Binder design against a Mycobacteriaceae histidine kinase/HSP90-like ATPase domain-containing protein

Target sequence: MADSDEEMIFLDDVLVQHAGWLRLNTALSIRTDLRPTYVVGDAATLNRAVAALVDQARCNAVSAIELVVYRRDAQAVIIVRDDGPHITVANAGRMLSPERHSSLELAARIIATHGGTLAVAGSGACKNAVSVRLPSTRQSLRNSAVPNGISVGD

Starting minibinder sequence: GKVLRIEGTVTSAEELVEVVEEALEIFRDLGLSDDDTIYLVLGERSGFRFDIILGKDGSFELIIRAPR

Here is the predicted structure of the unmutated complex.
Amino acid sequence: MADSDEEMIFLDDVLVQHAGWLRLNTALSIRTDLRPTYVVGDAATLNRAVAALVDQARCNAVSAIELVVYRRDAQAVIIVRDDGPHITVANAGRMLSPERHSSLELAARIIATHGGTLAVAGSGACKNAVSVRLPSTRQSLRNSAVPNGISVGD
Amino acid sequence: GKVLRIEGTVTSAEELVEVVEEALEIFRDLGLSDDDTIYLVLGERSGFRFDIILGKDGSFELIIRAPR
Repeated sequence: MADSDEEMIFLDDVLVQHAGWLRLNTALSIRTDLRPTYVVGDAATLNRAVAALVDQARCNAVSAIELVVYRRDAQAVIIVRDDGPHITVANAGRMLSPERHSSLELAARIIATHGGTLAVAGSGACKNAVSVRLPSTRQSLRNSAVPNGISVGD
Repeated sequence: GKVLRIEGTVTSAEELVEVVEEALEIFRDLGLSDDDTIYLVLGERSGFRFDIILGKDGSFELIIRAPR
């Protein structure tokens, strides 16, 4: 076992848990589009980063949050959208400023440690979104080759 | 659509706002269309970078790139 804390993390499972919590603990309408998506990394800190994205949306939303995860172009993409007041560029800059020690700034540092990026979108016709892009590991997520019997769905 | 790339530096979130406001004036002055974008690449003194993808309607995506 390697000394690193790295492990395979199924981001769709992480977001399902957040959706469940939101549905139980808020009056918000929660929409999801959670496709099987995994990354390799530190589960504890990645969970903390995802929680920060969700908490930002929870605090800003008026009635609805959408949680999206999918893989595209060798990247895992997480998008958390809300229907609250438009995030201004000034507020986005302050949220991500290193001097603020905000939970979203911490999330950005965690994501960067995993080789990814965090982005905030708002204003105009765009709905509010906080998104994360992470390298999708090239290590096989299908377990090893089937050495003996063949059991596809076992 | 066309992408107009602008590079610069900022020292604070207040400067970030000023740069974006100036970029939106460029949209107007150049008559860019709805599918055109301005891409701002802004270095920050602490080693962070802000990339801003800016649309004609004022929509934006701010991407932070932490040092290291």

All structures and binding effects described here are computed, and none is measured.

Candidate 1. With A13→D, affinity for the target will probably increase. The alanine, in the binder's first helix, only grazes target G93 and R94. Aspartate rests against R94 and forms a salt bridge with target R100. A negative charge suits this arginine-bearing patch and likely accounts for the gain, although several other contacts also shift. The mutation enters the working design.

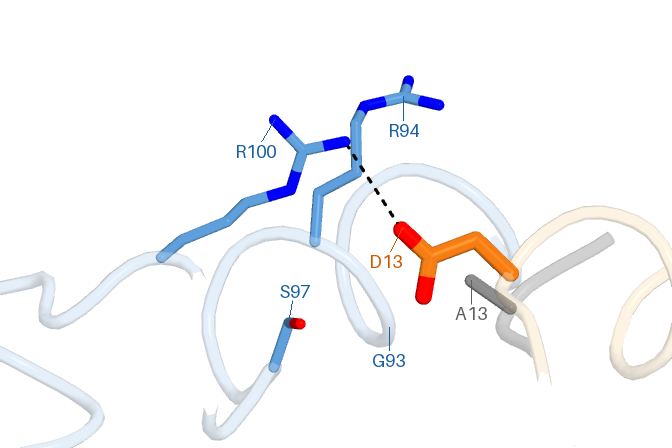
A13→D near target G93, R94, S97 and R100, with the old side chain gray, the new one orange and target residues blue. Here and below, any dashes link polar atoms that lie close in one sampled model; a bond that most other predictions lack is treated as absent in the text.

Candidate 2. Predicted engagement of the target wanes with E61→D. Glutamate, on the binder's fourth strand, lies across A119 and A121 of a target strand, while aspartate only brushes V120 and A121. The charge is the same, so the loss probably reflects the shorter side chain, which has less hydrocarbon to lay over the alanines. E61 stays.

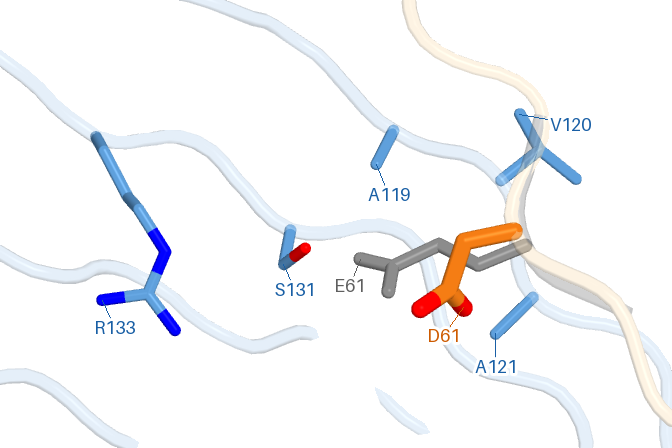
E61→D beside target A119, V120, A121, S131 and R133.

Candidate 3. The binder bearing F60→I is predicted to stick far worse than the working design. F60, also on the fourth strand, nestles among target I87, T88, V89, A92 and G122, and its backbone hydrogen-bonds to G122. With isoleucine, the complex cannot be modelled reliably. The smaller, branched side chain presumably fails to fill the space the ring occupies, and F60 is kept.

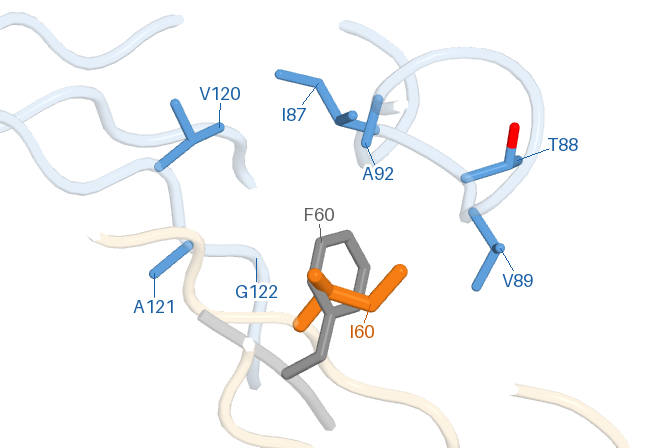
F60→I among target I87, T88, V89, A92 and G122.

Candidate 4. The computed effect of L62→S is strongly unfavorable for binding. Leucine reaches from the fourth strand to target A92 and L96, while its backbone pairs with target V120. The serine variant yields no trustworthy bound arrangement. Serine can make the same backbone hydrogen bond in principle, which suggests that the pairing needs support from a nonpolar side chain here. L62 remains.

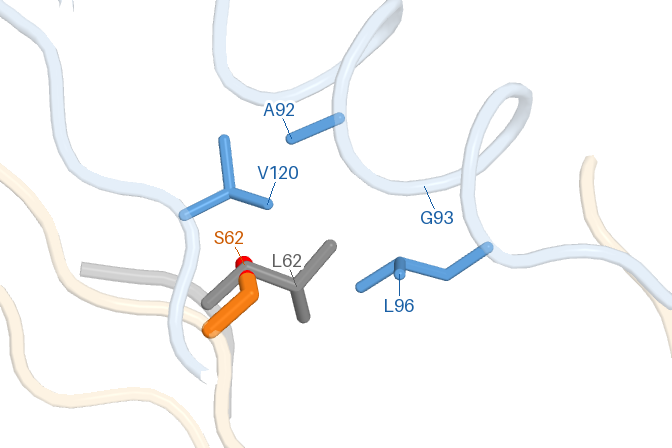
L62→S near target A92, G93, L96 and V120.

Candidate 5. I64→E sends predicted binding downward. Isoleucine, further along the same strand, touches target L96 and A108. Glutamate preserves the backbone hydrogen bond to target L118 but gives up those nonpolar contacts and brings its charge close to target E105. Repulsion, together with the cost of placing a charge in greasy surroundings, is a plausible cause. The mutation is dropped.

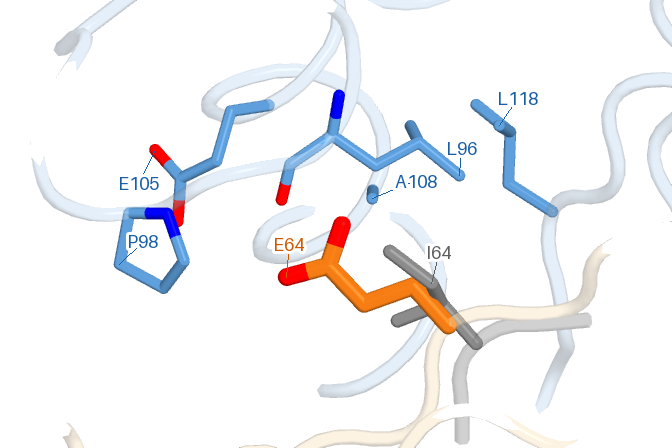
I64→E near target L96, E105, A108 and L118.

Candidate 6. Predicted affinity is severely compromised by F60→L. The phenylalanine's contacts with target I87, T88, V89, A92 and G122 give way to a complex too uncertain to interpret. Leucine branches at a different carbon from isoleucine yet fares similarly, so hydrophobicity alone seems insufficient and the site probably needs the size or flat face of the ring. F60 stays.

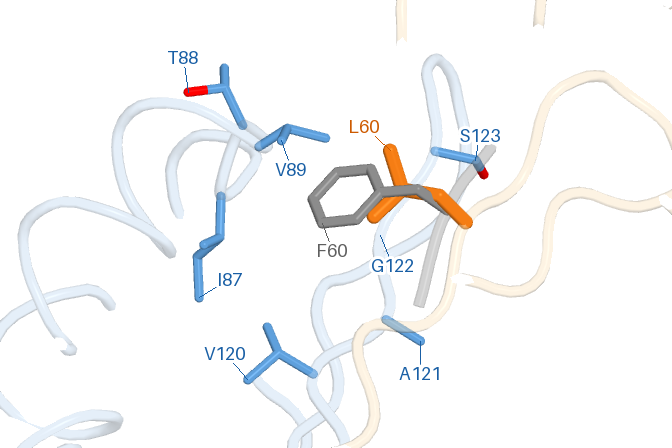
F60→L among target I87, T88, V89, G122 and S123.

Candidate 7. With E61→P, affinity will probably fall sharply. Glutamate covers target A119 and A121, whereas the proline variant has no dependable placement on the target. Proline lacks an amide hydrogen and restricts the backbone. Set between binder F60 and L62, which both hydrogen-bond to the target strand, it likely distorts the edge that makes the pairing. It is not adopted.

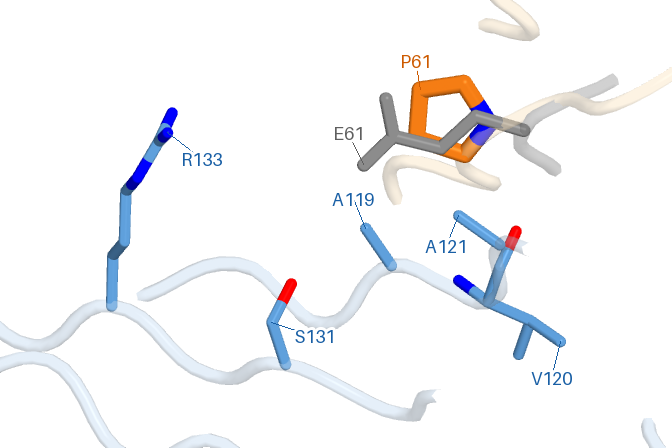
E61→P beside target A119, V120 and A121.

Candidate 8. Modelled engagement weakens with L62→V. Valine holds on to target A92 and the backbone bond to V120 but no longer reaches L96, and binder F60 loses touch with A92. The penalty is milder than with serine, consistent with a position that needs both nonpolar character and the length of leucine. L62 is retained.

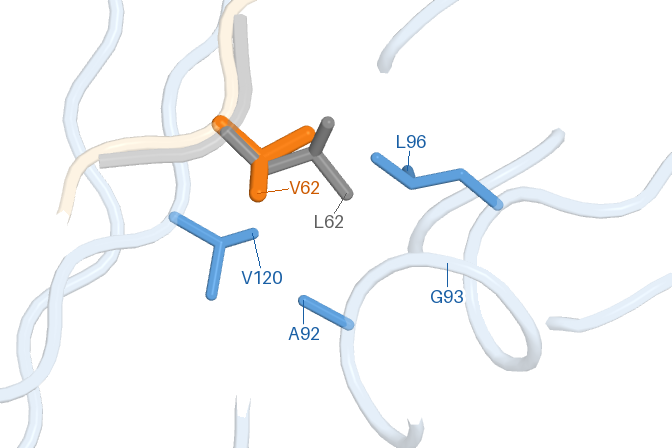
L62→V near target A92, L96 and V120.

Candidate 9. The binder bearing D13→G is expected to hold the target less well than the working design. The contact with target R94 and the salt bridge to R100 disappear, leaving glycine to skim G93, S97 and P98. Nearby, binder L16 parts from target V89. The result supports a role for the aspartate's charge, though glycine may also loosen the helix. D13 stays.

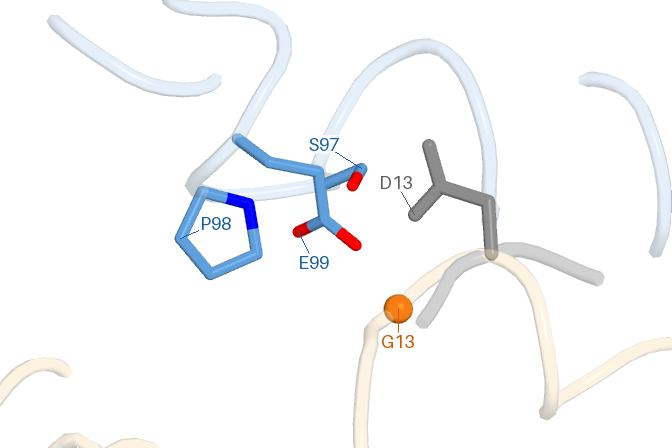
D13→G near target S97, P98 and E99, with the old binder laid onto the new pose.

Candidate 10. The predicted effect of A66→P is favorable. In the loop following the binder's fourth strand, proline meets target A112 just as alanine does. The new contacts arise toward the other end of that strand: binder D57 hydrogen-bonds to the backbone of target A125, and binder S59 and F60 touch target C126 and S123, respectively. Proline may stiffen the strand's exit and help seat its whole length. The working design now carries A13→D and A66→P.

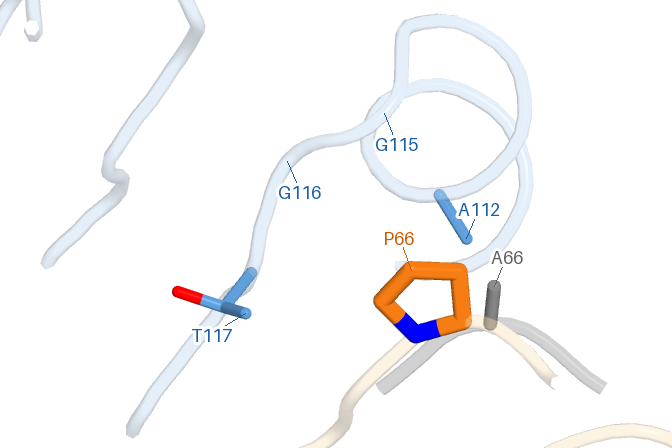
A66→P beside target A112, G115, G116 and T117.

Candidate 11. F48→P moves computed binding downward. Phenylalanine, on the binder's third strand, leans on A108, R109 and A112 of a target helix, while proline makes no lasting contact. Binder R45 and S46 also leave target P98, and R45 loses its salt bridge to target E99. A new salt bridge from binder D13 to target R94 evidently does not compensate. Proline probably both vacates the site and disturbs the strand, and it is set aside.

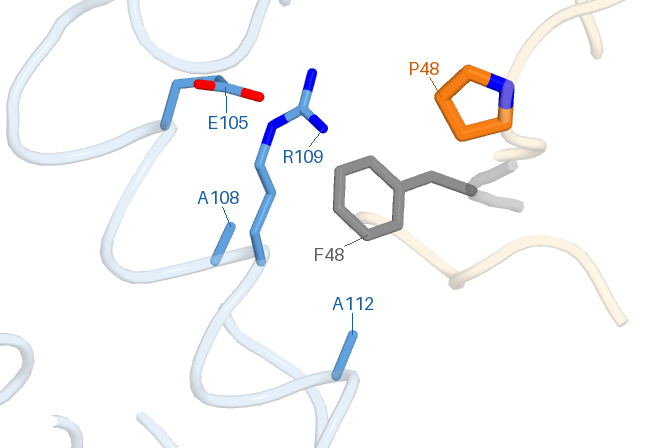
F48→P facing target E105, A108, R109 and A112.

Candidate 12. Predicted affinity is reduced by S59→Y. Serine, early in the fourth strand, touches only target C126, and tyrosine adds A121 and S123. However, the hydrogen bonds from binder D57 to target A125 and from binder S46 to target R109 are lost, as is binder R45's contact with target P98. The ring may nudge the binder out of position, costing more than it adds. S59 is kept.

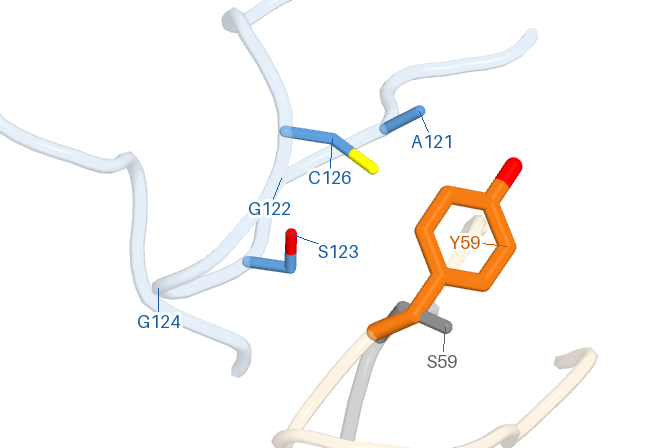
S59→Y near target A121, S123 and C126.

Candidate 13. With S46→E, affinity will probably stay about where it is. This binder loop residue touches target P98 as either serine or glutamate. Glutamate loses the backbone hydrogen bond to target R109 and comes near the like charge of target E99, yet neither change carries a clear cost, perhaps because the loop leaves the side chain room to move. The working design keeps S46.

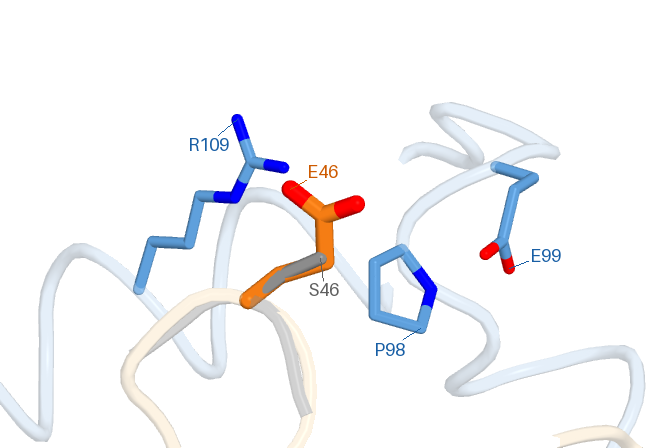
S46→E near target P98, E99 and R109.

Candidate 14. Predicted engagement intensifies greatly with F48→L. Phenylalanine contacts target A108, R109 and A112, whereas leucine contacts only R109, so the contacts alone do not explain the gain. One possibility is that the ring is too bulky against this helix, and that leucine fits more easily while still supplying the nonpolar contact that proline lacks. The mutation joins A13→D and A66→P in the working design.

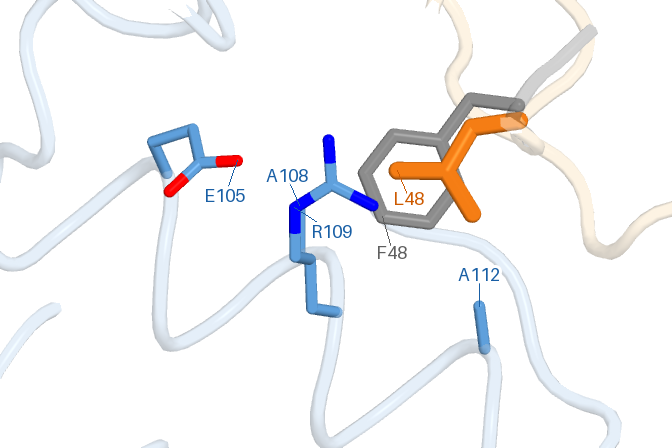
F48→L facing target A108, R109 and A112.

Candidate 15. The binder bearing S46→A is predicted to stick about as well as the working design. Alanine preserves both the contact with target P98 and the backbone hydrogen bond to target R109. The serine hydroxyl thus appears dispensable, in line with the tolerance for glutamate. With nothing clearly gained, S46 stays.

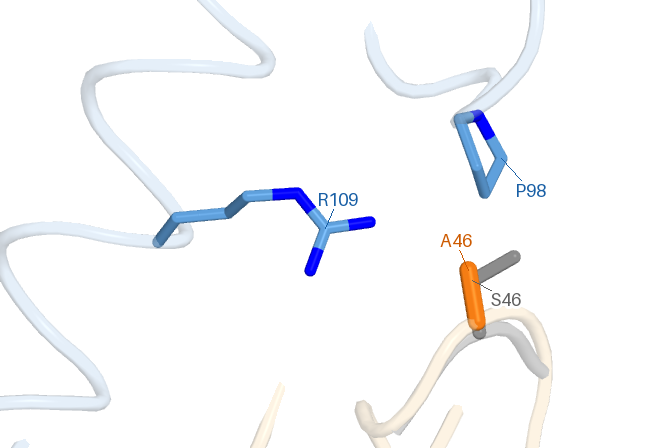
S46→A beside target P98 and R109.

Candidate 16. The computed effect of I64→A is roughly neutral. Alanine keeps the backbone bond to target L118 but withdraws from L96 and A108, and binder D13 loses a hydrogen bond to target S97. Meanwhile binder F50, I52 and F60 pick up target L96, V89 and A121, respectively, which may offset those losses. This suggests that glutamate's penalty here comes mainly from its charge. I64 is retained.

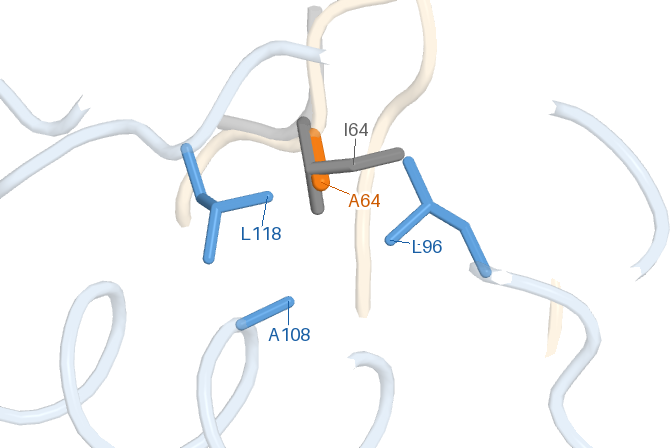
I64→A near target L96, A108 and L118.

Candidate 17. L48→Y drives predicted binding steeply downward. Tyrosine adds target A112 to leucine's contact with R109, but the hydrogen bonds from binder D13 to target S97 and from binder S46 to target R109 both go. Both aromatic residues tried here fare much worse than leucine, which points to crowding against the target helix. L48 remains.

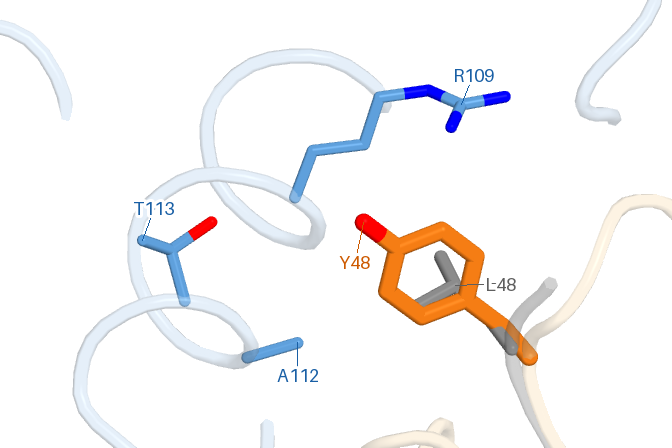
L48→Y facing target R109, A112 and T113.

Candidate 18. Predicted affinity is heavily compromised by V20→D. Both side chains sit on the binder's first helix against target V89, but aspartate presses a charge onto a nonpolar partner, probably at a high cost in lost hydration. Contacts along the fourth strand also rearrange, with binder D57 losing its bond to target A125 and binder F60 trading target S123 for A121. V20 stays.

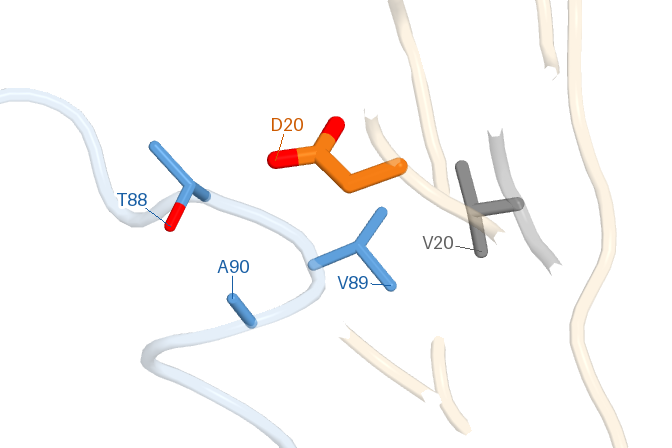
V20→D near target T88, V89 and A90, with the old binder laid onto the new pose.

Candidate 19. With I64→W, affinity will probably drop a long way. Tryptophan retains isoleucine's contacts with target L96 and A108 and the backbone bond to L118, and it also reaches E105. Binder S46 and L48 gain contacts nearby, but further off, binder R45, D57 and F60 lose target P98, A125 and S123, respectively. Since alanine is tolerated, the likely problem is excess bulk that shifts the binder. The mutation is dropped.

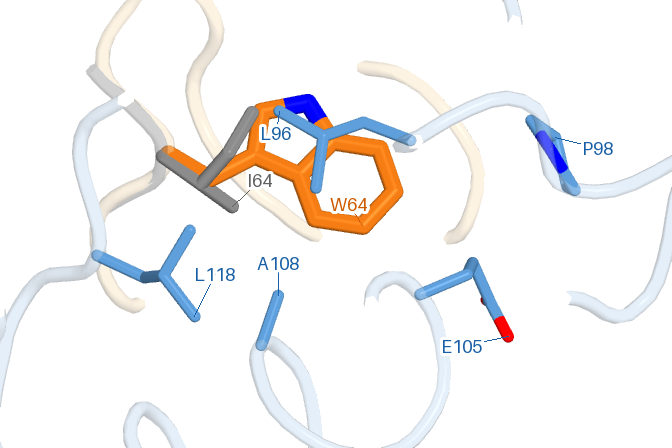
I64→W among target L96, P98, E105, A108 and L118.

The best design overall is candidate 14, which carries A13→D, F48→L and A66→P. It is predicted to bind far better than the starting design, and its interface is modelled with confidence.

Final sequence: GKVLRIEGTVTSDEELVEVVEEALEIFRDLGLSDDDTIYLVLGERSGLRFDIILGKDGSFELIIRPPR

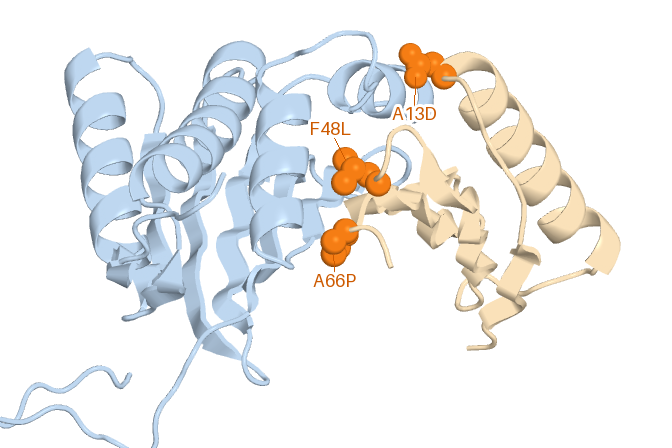
The final complex, with the target pale blue, the binder pale orange and the side chains that differ from the start as orange spheres.

The predictions favor a binder that lays a strand alongside the target's, with the backbones of binder residues 60, 62 and 64 hydrogen-bonded to target G122, V120 and L118. That strand does best with phenylalanine at 60, against target I87 to V89 and A92, and leucine at 62, long enough to reach target L96. Smaller replacements at either position are disfavored. Glutamate at 61 is preferred to aspartate over target A119 and A121, and position 64 accepts isoleucine or alanine but not glutamate or tryptophan.

Around that strand, the predictions favor aspartate at binder position 13 for target R100 and S97, a nonpolar residue at 20 against target V89, and leucine rather than an aromatic ring at 48 against target R109. Proline helps in the loop at 66, serine is preferable to tyrosine at 59, and position 46 is permissive. The changes to avoid are proline within the contacting strands, negative charge facing target V89 or E105, and large rings at binder positions 48, 59 and 64, which add local contacts while others are lost across the interface.